Mutating a minibinder against a DUF192 domain-containing protein

The target is a DUF192 domain-containing protein from Burkholderiaceae.

Target sequence: MKPARISAGGAPLTLDLNITTGMFDRLKGWMGRKSIAERDALLIQPCNSIHTWFMYAPIDVVFLDRHRRVVGVRNNVGPRRLCMHWRAAAALELQAGRSAALGLAPGVQLDIDDGGTR

Starting binder sequence: DDAAEYERFKQPAKNEVDTVIGLIEDELRAEGKKDDAAKIKAAAPVLKTKVVDAIEASPKGEVEIKINVDAAIENPENIADITVFHQ

Structure prediction before any mutation:
Amino acid sequence: MKPARISAGGAPLTLDLNITTGMFDRLKGWMGRKSIAERDALLIQPCNSIHTWFMYAPIDVVFLDRHRRVVGVRNNVGPRRLCMHWRAAAALELQAGRSAALGLAPGVQLDIDDGGTR
Amino acid sequence: DDAAEYERFKQPAKNEVDTVIGLIEDELRAEGKKDDAAKIKAAAPVLKTKVVDAIEASPKGEVEIKINVDAAIENPENIADITVFHQ
């Protein structure tokens, strides 16, 4: 996985973002995690669907289009779920409740900086 | 419209079903429940059909699927409860 910076509306979000860098990262995701911290964030790409099998805590799922615009938000998704969004090109996983705390809603534009100068 | 584009959206969803079914089978086999794992494997086509139907019912939307392992072992038609969301 690759660390990155993330902002909304030009303001940095208080998240420690990691981006999947291959098929194994995409398949693994947060499987086996017993807890998700408030700064934890995982961007899965390419992705239009995610699962929460082997999750032990609920998460928020934020679906993004190819331009990093939020197209859907699923709050407080428990274990043993599949979530899908046909317009999604990526999925951002957060601690349950963080999407609301950060004001993430459909139409919000994110900027994700994963360049070599991290 | 491009038929390949439409099938492109469906195929990742079917692949995700196979991934999750495989994880459930592995969990059941690790618990010594080989017969139950075979029943979950047999429910995979039912789940794929339900997912594709939900996708087709949701032109702009999101789909959330709750997987009901114990219920599926009793009857594969009960593998999932599906919610369709519109934005």

Nothing here rests on measurement: structures and outcomes alike are computed predictions.

What happens when the starting design, the first template for comparison, takes I55F in its second helix?

Prediction: The modelled interaction gets stronger. Isoleucine makes no steady contact with the target, whereas phenylalanine lies against target M84, H85 and W86. The larger side chain probably closes a gap, and its ring suits these sulfur-containing and aromatic neighbours. This candidate becomes the template.

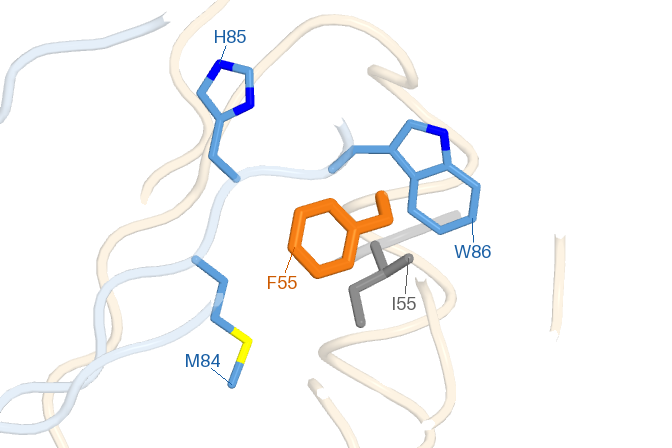
I55F beside target M84, H85 and W86, with the old side chain gray, the new one orange and target residues blue. Dashes in these pictures mark polar contacts in a single prediction; the description keeps to bonds found in a majority of the models.

What if the same binder position turns polar, through F55N?

Prediction: The modelled interaction is about unchanged. Asparagine only grazes target M84 and W86, but binder K60 and G61 gain backbone hydrogen bonds to target H85, and binder E5 meets target R87. These gains may offset the lost ring. The template keeps F55.

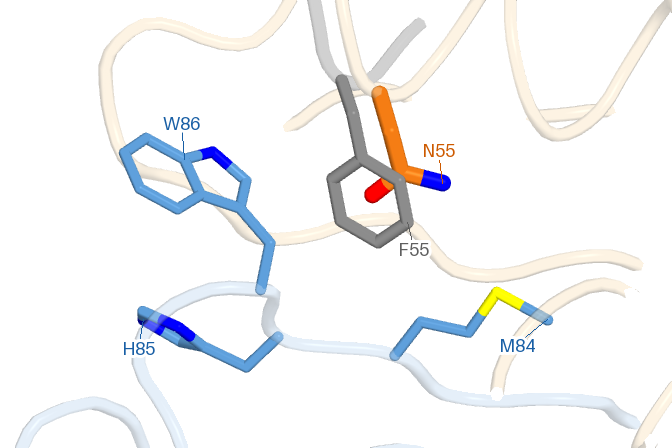
F55N with target M84, H85 and W86.

How does the binder respond to Y6F, which removes a hydroxyl group in its first helix?

Prediction: The modelled interaction weakens. Phenylalanine settles against target W86, which tyrosine hardly reaches, while binder I67 loses contact with target L82. That distant loss may matter, though the contacts give no clear explanation. The template keeps Y6.

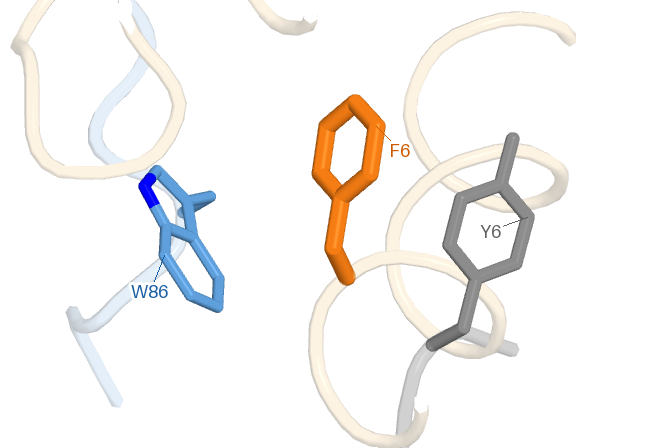
Y6F next to target W86.

What does V20L, a longer hydrophobic side chain in the binder's first helix, do?

Prediction: It leaves the modelled interaction much as it was. Leucine touches target H51, W53 and L82, just as valine does, so the extra carbon finds no new partner. Binder I65 and I67 slip away from target M84 and L82, respectively, without an evident net cost. V20 stays.

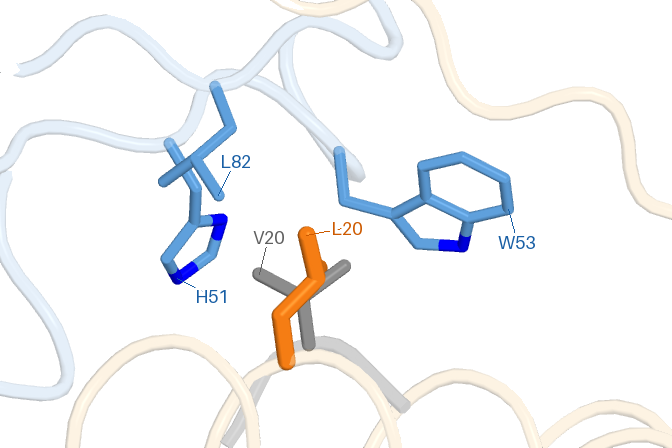
V20L among target H51, W53 and L82.

What follows from E16G, which removes a side chain one turn earlier in that helix?

Prediction: A weaker modelled interaction results. Glutamate rests against target S49 and hydrogen-bonds to the backbone of target H51, while glycine only brushes target S49 and L82. The lost contacts probably contribute, as may glycine's tendency to loosen a helix. The mutation is dropped.

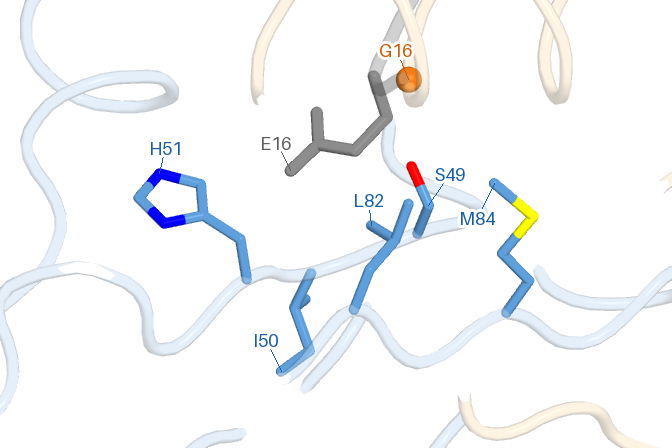
E16G near target S49, I50, H51 and L82.

What is the effect of E64D, which shortens an acidic side chain in the binder's first strand?

Prediction: The modelled interaction gets weaker. Glutamate forms a salt bridge with target R81 and touches target C83. Aspartate pairs with target R74 instead, and binder E62 loses its own salt bridge to that arginine. Charge is conserved, but reach seems to decide which partner it finds. E64 stays.

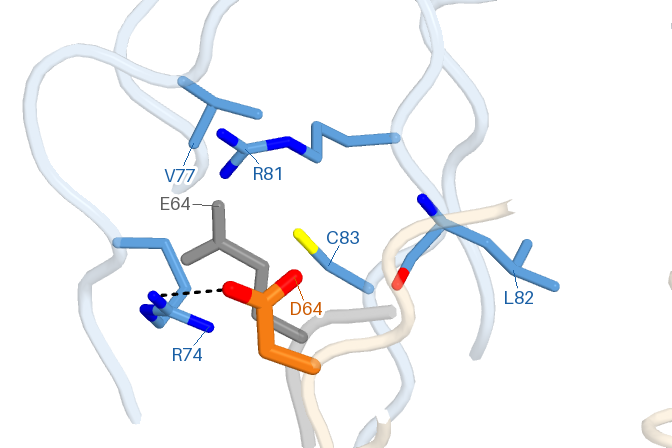
E64D with target R74, R81 and C83.

How does a candidate fare that combines Y6F and F55N with the loop mutation S58T?

Prediction: Together they strengthen the modelled interaction. Binder F6 sits against target W86, and binder N55 touches target M84 and makes a backbone hydrogen bond with W86. Binder T58 also makes one with W86, where serine had no steady contact. Nearby, binder P59 gains a backbone hydrogen bond with target R87, and binder E62 reaches target F63 and G72.

The binder's loop appears to fit more closely along the target. Y6F alone is unfavorable and F55N alone is neutral, but S58T is not tested alone, so its own effect cannot be separated from cooperation among the mutations. All three enter the template.

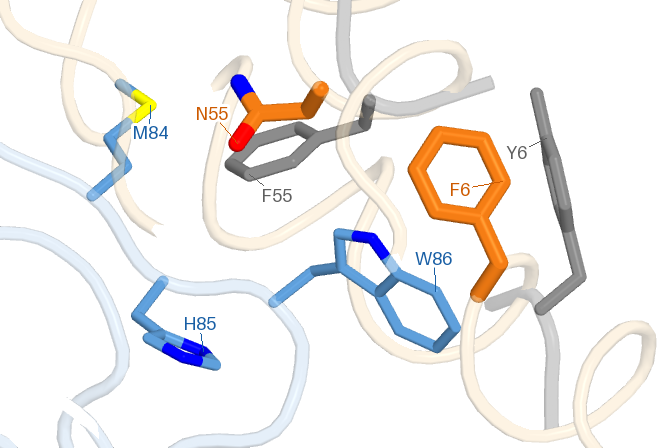
F55N and Y6F around target M84, H85 and W86.

What about F6L and E16Y in the binder's first helix, together with I65V in its first strand?

Prediction: This set weakens the modelled interaction. Binder L6 still touches target W86. Binder Y16 keeps the hydrogen bond to the backbone of target H51 and leans on that residue, but leaves target L82. The shorter binder V65 keeps its backbone pairing with target L82 while losing target M84. Binder V20 and L23 also part from target W53. Thinner hydrophobic contact may be the cause, though no single mutation can be blamed. None is kept.

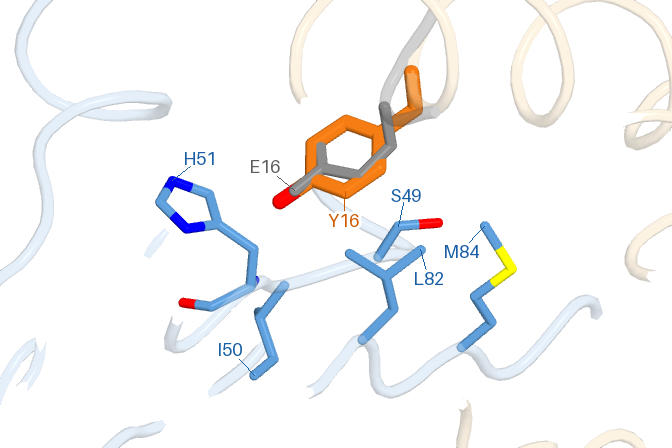
E16Y near target S49, I50, H51 and L82.

What happens when E64W puts a large aromatic side chain on the binder's first strand?

Prediction: The modelled interaction becomes far weaker. In this template, glutamate forms salt bridges with target R74 and R81. Tryptophan lies against target R74 and C83 but cannot balance the arginines' charge. Taken with E64D, this suggests that the site needs both a negative charge and glutamate's length. E64 stays.

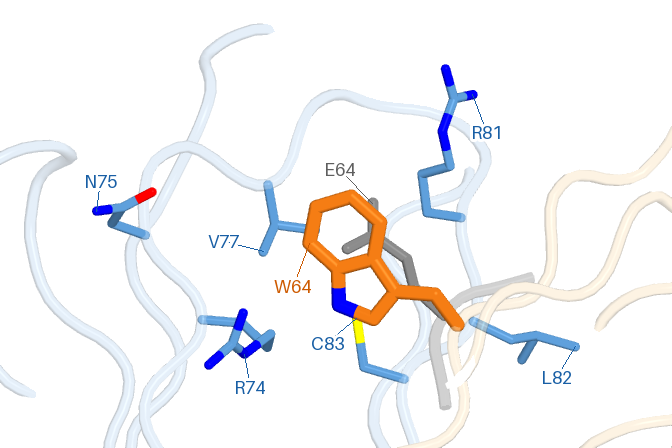
E64W with target R74, V77, R81 and C83.

How does V20D, which brings a charge into the binder's first helix, turn out?

Prediction: The modelled interaction is much weaker, and the binder can no longer be placed reliably on the target. Valine nestles among target H51, W53 and L82. Burying a carboxylate in this largely nonpolar patch would probably cost its surrounding water with little in return. The template keeps V20.

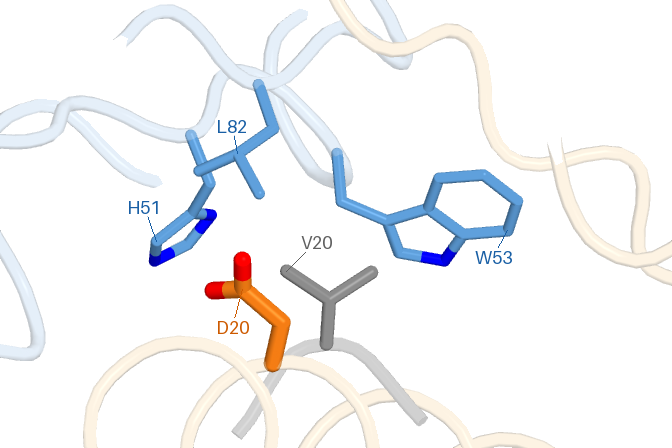
V20D with target H51, W53 and L82.

What comes of E16F, which exchanges an acid for an aromatic ring in the same helix?

Prediction: The modelled interaction grows stronger. Phenylalanine retains glutamate's contacts with target S49, I50 and L82, and rests against target H51 in place of hydrogen-bonding to its backbone. Elsewhere, backbone hydrogen bonds appear between binder K60 and target H85 and between binder I67 and target R80, although some contacts go, including binder V20 with target W53.

Covering this patch with a nonpolar ring seems to be worth more than the lost hydrogen bond. The similar tyrosine came with other mutations, so it offers no clean comparison. F16 joins the template.

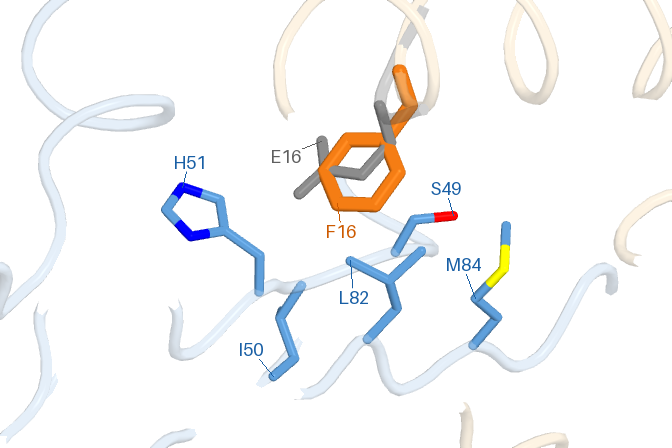
E16F near target S49, I50, H51 and L82.

What does G61S, adding a small side chain to the loop before the binder's first strand, do?

Prediction: It greatly weakens the modelled interaction. Glycine only skims target M84 and H85, and serine only M84. However, binder T58 and K60 lose their backbone hydrogen bonds with target W86 and H85. Glycine can adopt backbone angles that other residues resist, so it may permit the loop shape these bonds require. G61 stays.

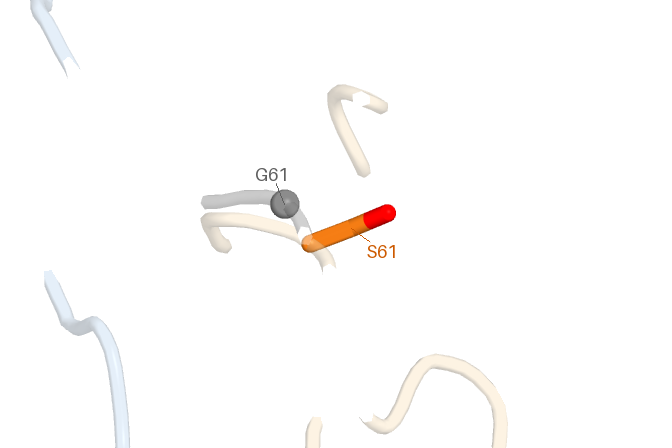
G61S, with no target residue near enough to be drawn.

How do E5L and I24T in the binder's first helix act together with Q87R at its C-terminus?

Prediction: The modelled interaction weakens sharply, and no dependable bound arrangement emerges. In the template, binder E5 touches target W86 and forms a salt bridge with target R87, binder I24 meets target W53, and binder Q87 lightly brushes target V71 and P106. Removing the acid or shrinking the hydrophobic side chain could each hurt, but their shares are unknown. The template is unchanged.

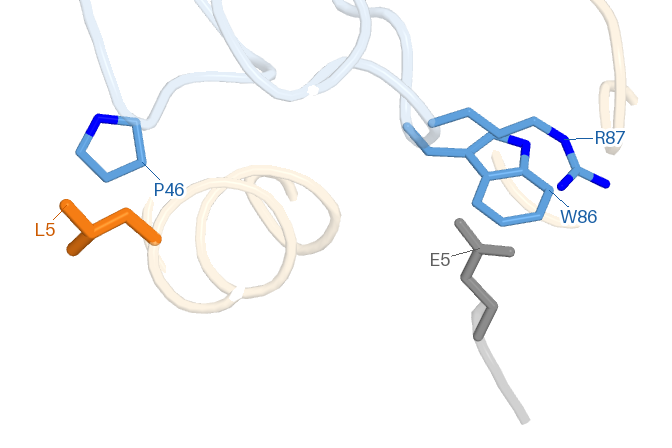
E5L, with the candidate laid onto the template's pose, near target P46, W86 and R87.

What if V63W enlarges a side chain in the binder's first strand?

Prediction: A far weaker modelled interaction follows. Valine pairs backbone to backbone with target M84. Tryptophan touches target C83 and M84 but loses that hydrogen bond. Other contacts shift too: binder F16 moves from target L82 to M84, and binder E27 loses its salt bridge with target R80. The bulky ring probably disturbs the pairing of the strands. V63 stays.

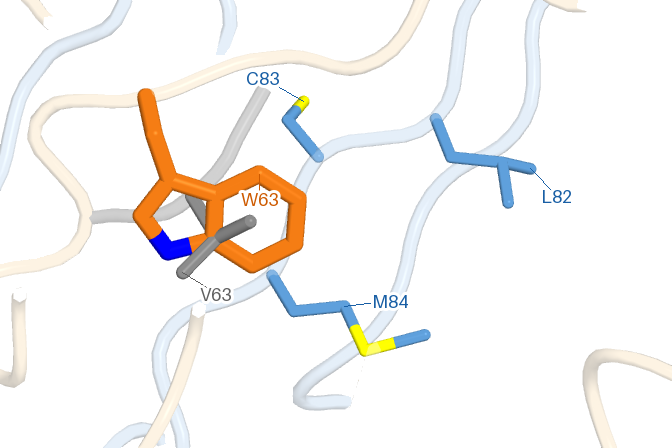
V63W beside target L82, C83 and M84.

How does the larger ring of F16W fare in the binder's first helix?

Prediction: The modelled interaction gets weaker. Tryptophan keeps target S49, I50 and H51 and reaches target L27, but gives up target L82. Phenylalanine seems the better shape for spanning H51 and L82, and it remains in the template.

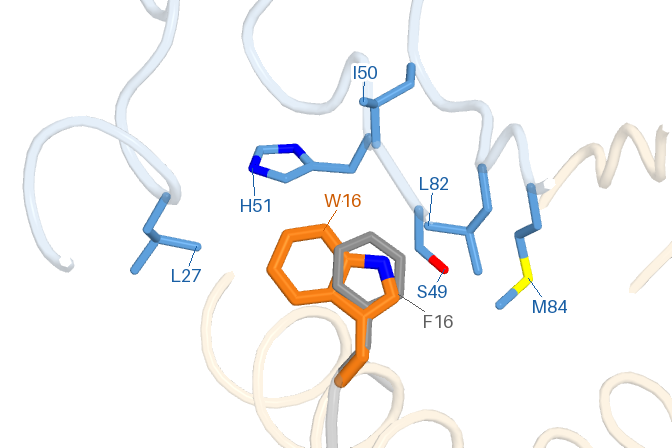
F16W among target L27, S49, I50, H51 and L82.

What results from F9M in the binder's first helix, E62L in its first strand and Q87Y at its C-terminus?

Prediction: The combination makes the modelled interaction weaker. Binder M9 keeps target W86 but loses N48 and M84. Binder L62 still touches target F63, G72 and R74, without the salt bridge to R74 or the contact with H85. Binder Y87 gains target G72 and P106 and a hydrogen bond to the backbone of target V73. The gains apparently fall short of the losses, which include the backbone hydrogen bonds of binder T58 and K60. No mutation is isolated, and none is kept.

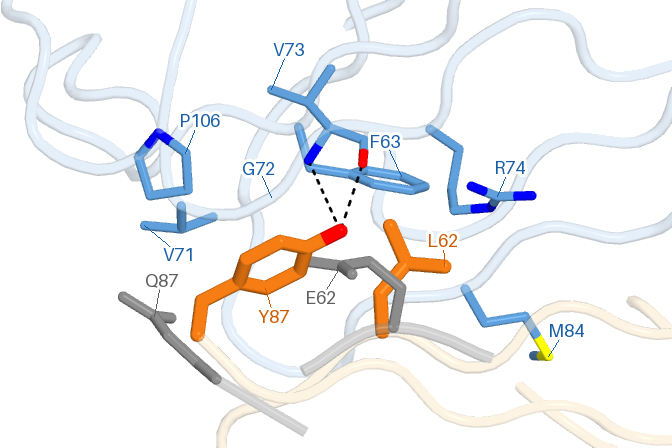
E62L and Q87Y with target F63, G72, V73, R74 and P106.

What does F9S, a small polar replacement in the binder's first helix, do on its own?

Prediction: The modelled interaction is far weaker. Phenylalanine spans target N48, M84 and W86, whereas serine reaches only W86. Binder F16 picks up target M84 and binder E64 gains a salt bridge with target R81, but these apparently cannot make up for the missing ring. F9 stays.

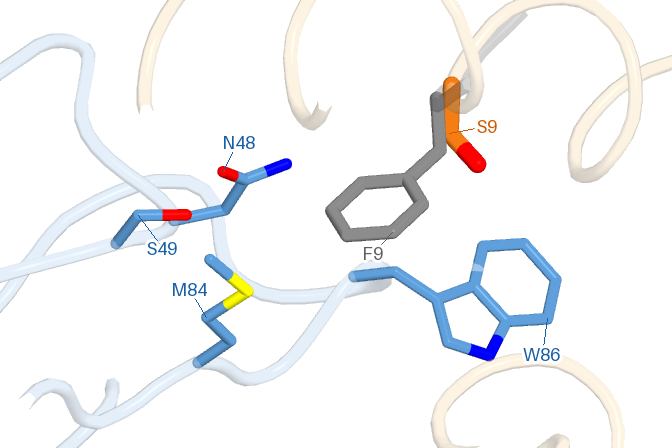
F9S near target N48, M84 and W86.

What happens with L23N, which puts an amide of similar size farther along that helix?

Prediction: The modelled interaction loses strength. Leucine lies against target H51 and F54, while asparagine keeps only F54. A nonpolar side chain probably suits the faces of these rings better. The template keeps L23.

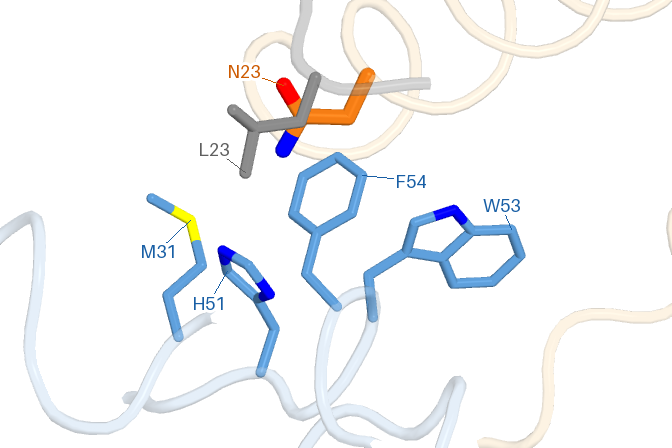
L23N with target M31, H51, W53 and F54.

And how does L23P behave at the same binder position?

Prediction: The modelled interaction gets much weaker, with the binder's placement left uncertain. Proline lacks leucine's reach toward target H51 and F54, and it cannot donate the backbone hydrogen bond that a helix needs. Distortion of the helix could explain why it costs more than asparagine. L23 stays.

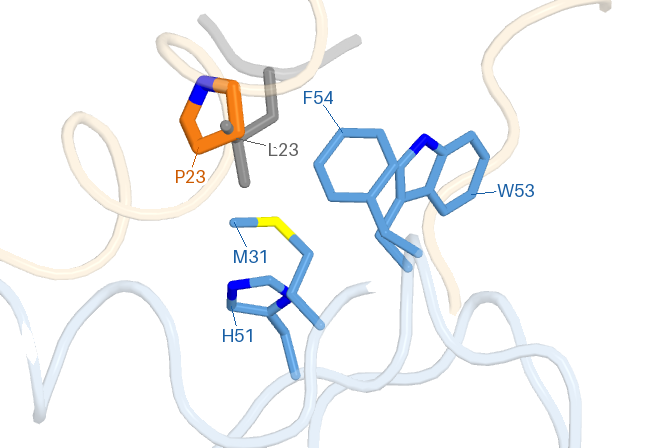
L23P with target M31, H51, W53 and F54.

The best design in the series is the template carrying Y6F, E16F, I55N and S58T relative to the start. Its modelled interaction is far stronger than the starting design's, and its interface is predicted with confidence.

Final binder sequence: DDAAEFERFKQPAKNFVDTVIGLIEDELRAEGKKDDAAKIKAAAPVLKTKVVDANEATPKGEVEIKINVDAAIENPENIADITVFHQ

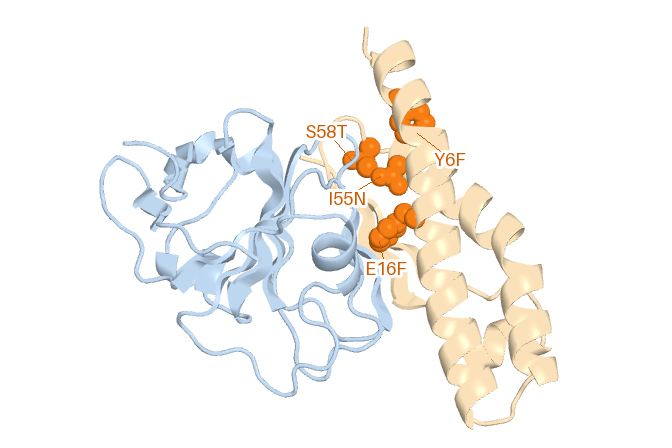
The whole final complex, with the target pale blue, the binder pale orange and side chains that differ from the start as orange spheres.

Against this target, the predictions favor a binder that presents a hydrophobic helix face beside a pairing strand. On the helix, they favor phenylalanine at position 9 against target N48, M84 and W86, and at position 16 across target S49, I50, H51 and L82. Binder position 20 accepts valine or leucine against target H51 and L82, and position 23 suits leucine against target H51 and F54.

On the strand, binder V63, I65 and I67 pair with the backbone of target M84, L82 and R80. Glutamates at binder positions 62 and 64 complement the basic patch around target R74 and R81, with the clearest evidence at 64. Along target H85 to R87, the predictions favor backbone hydrogen bonds from the binder's loop, with G61 retained and F6, N55 and T58 taken as a set.

They disfavor an acid at binder position 20, asparagine or proline at 23, serine at 9 or 61, glycine or tryptophan at 16, a bulky ring at 63, and a shorter acid or an aromatic ring at 64.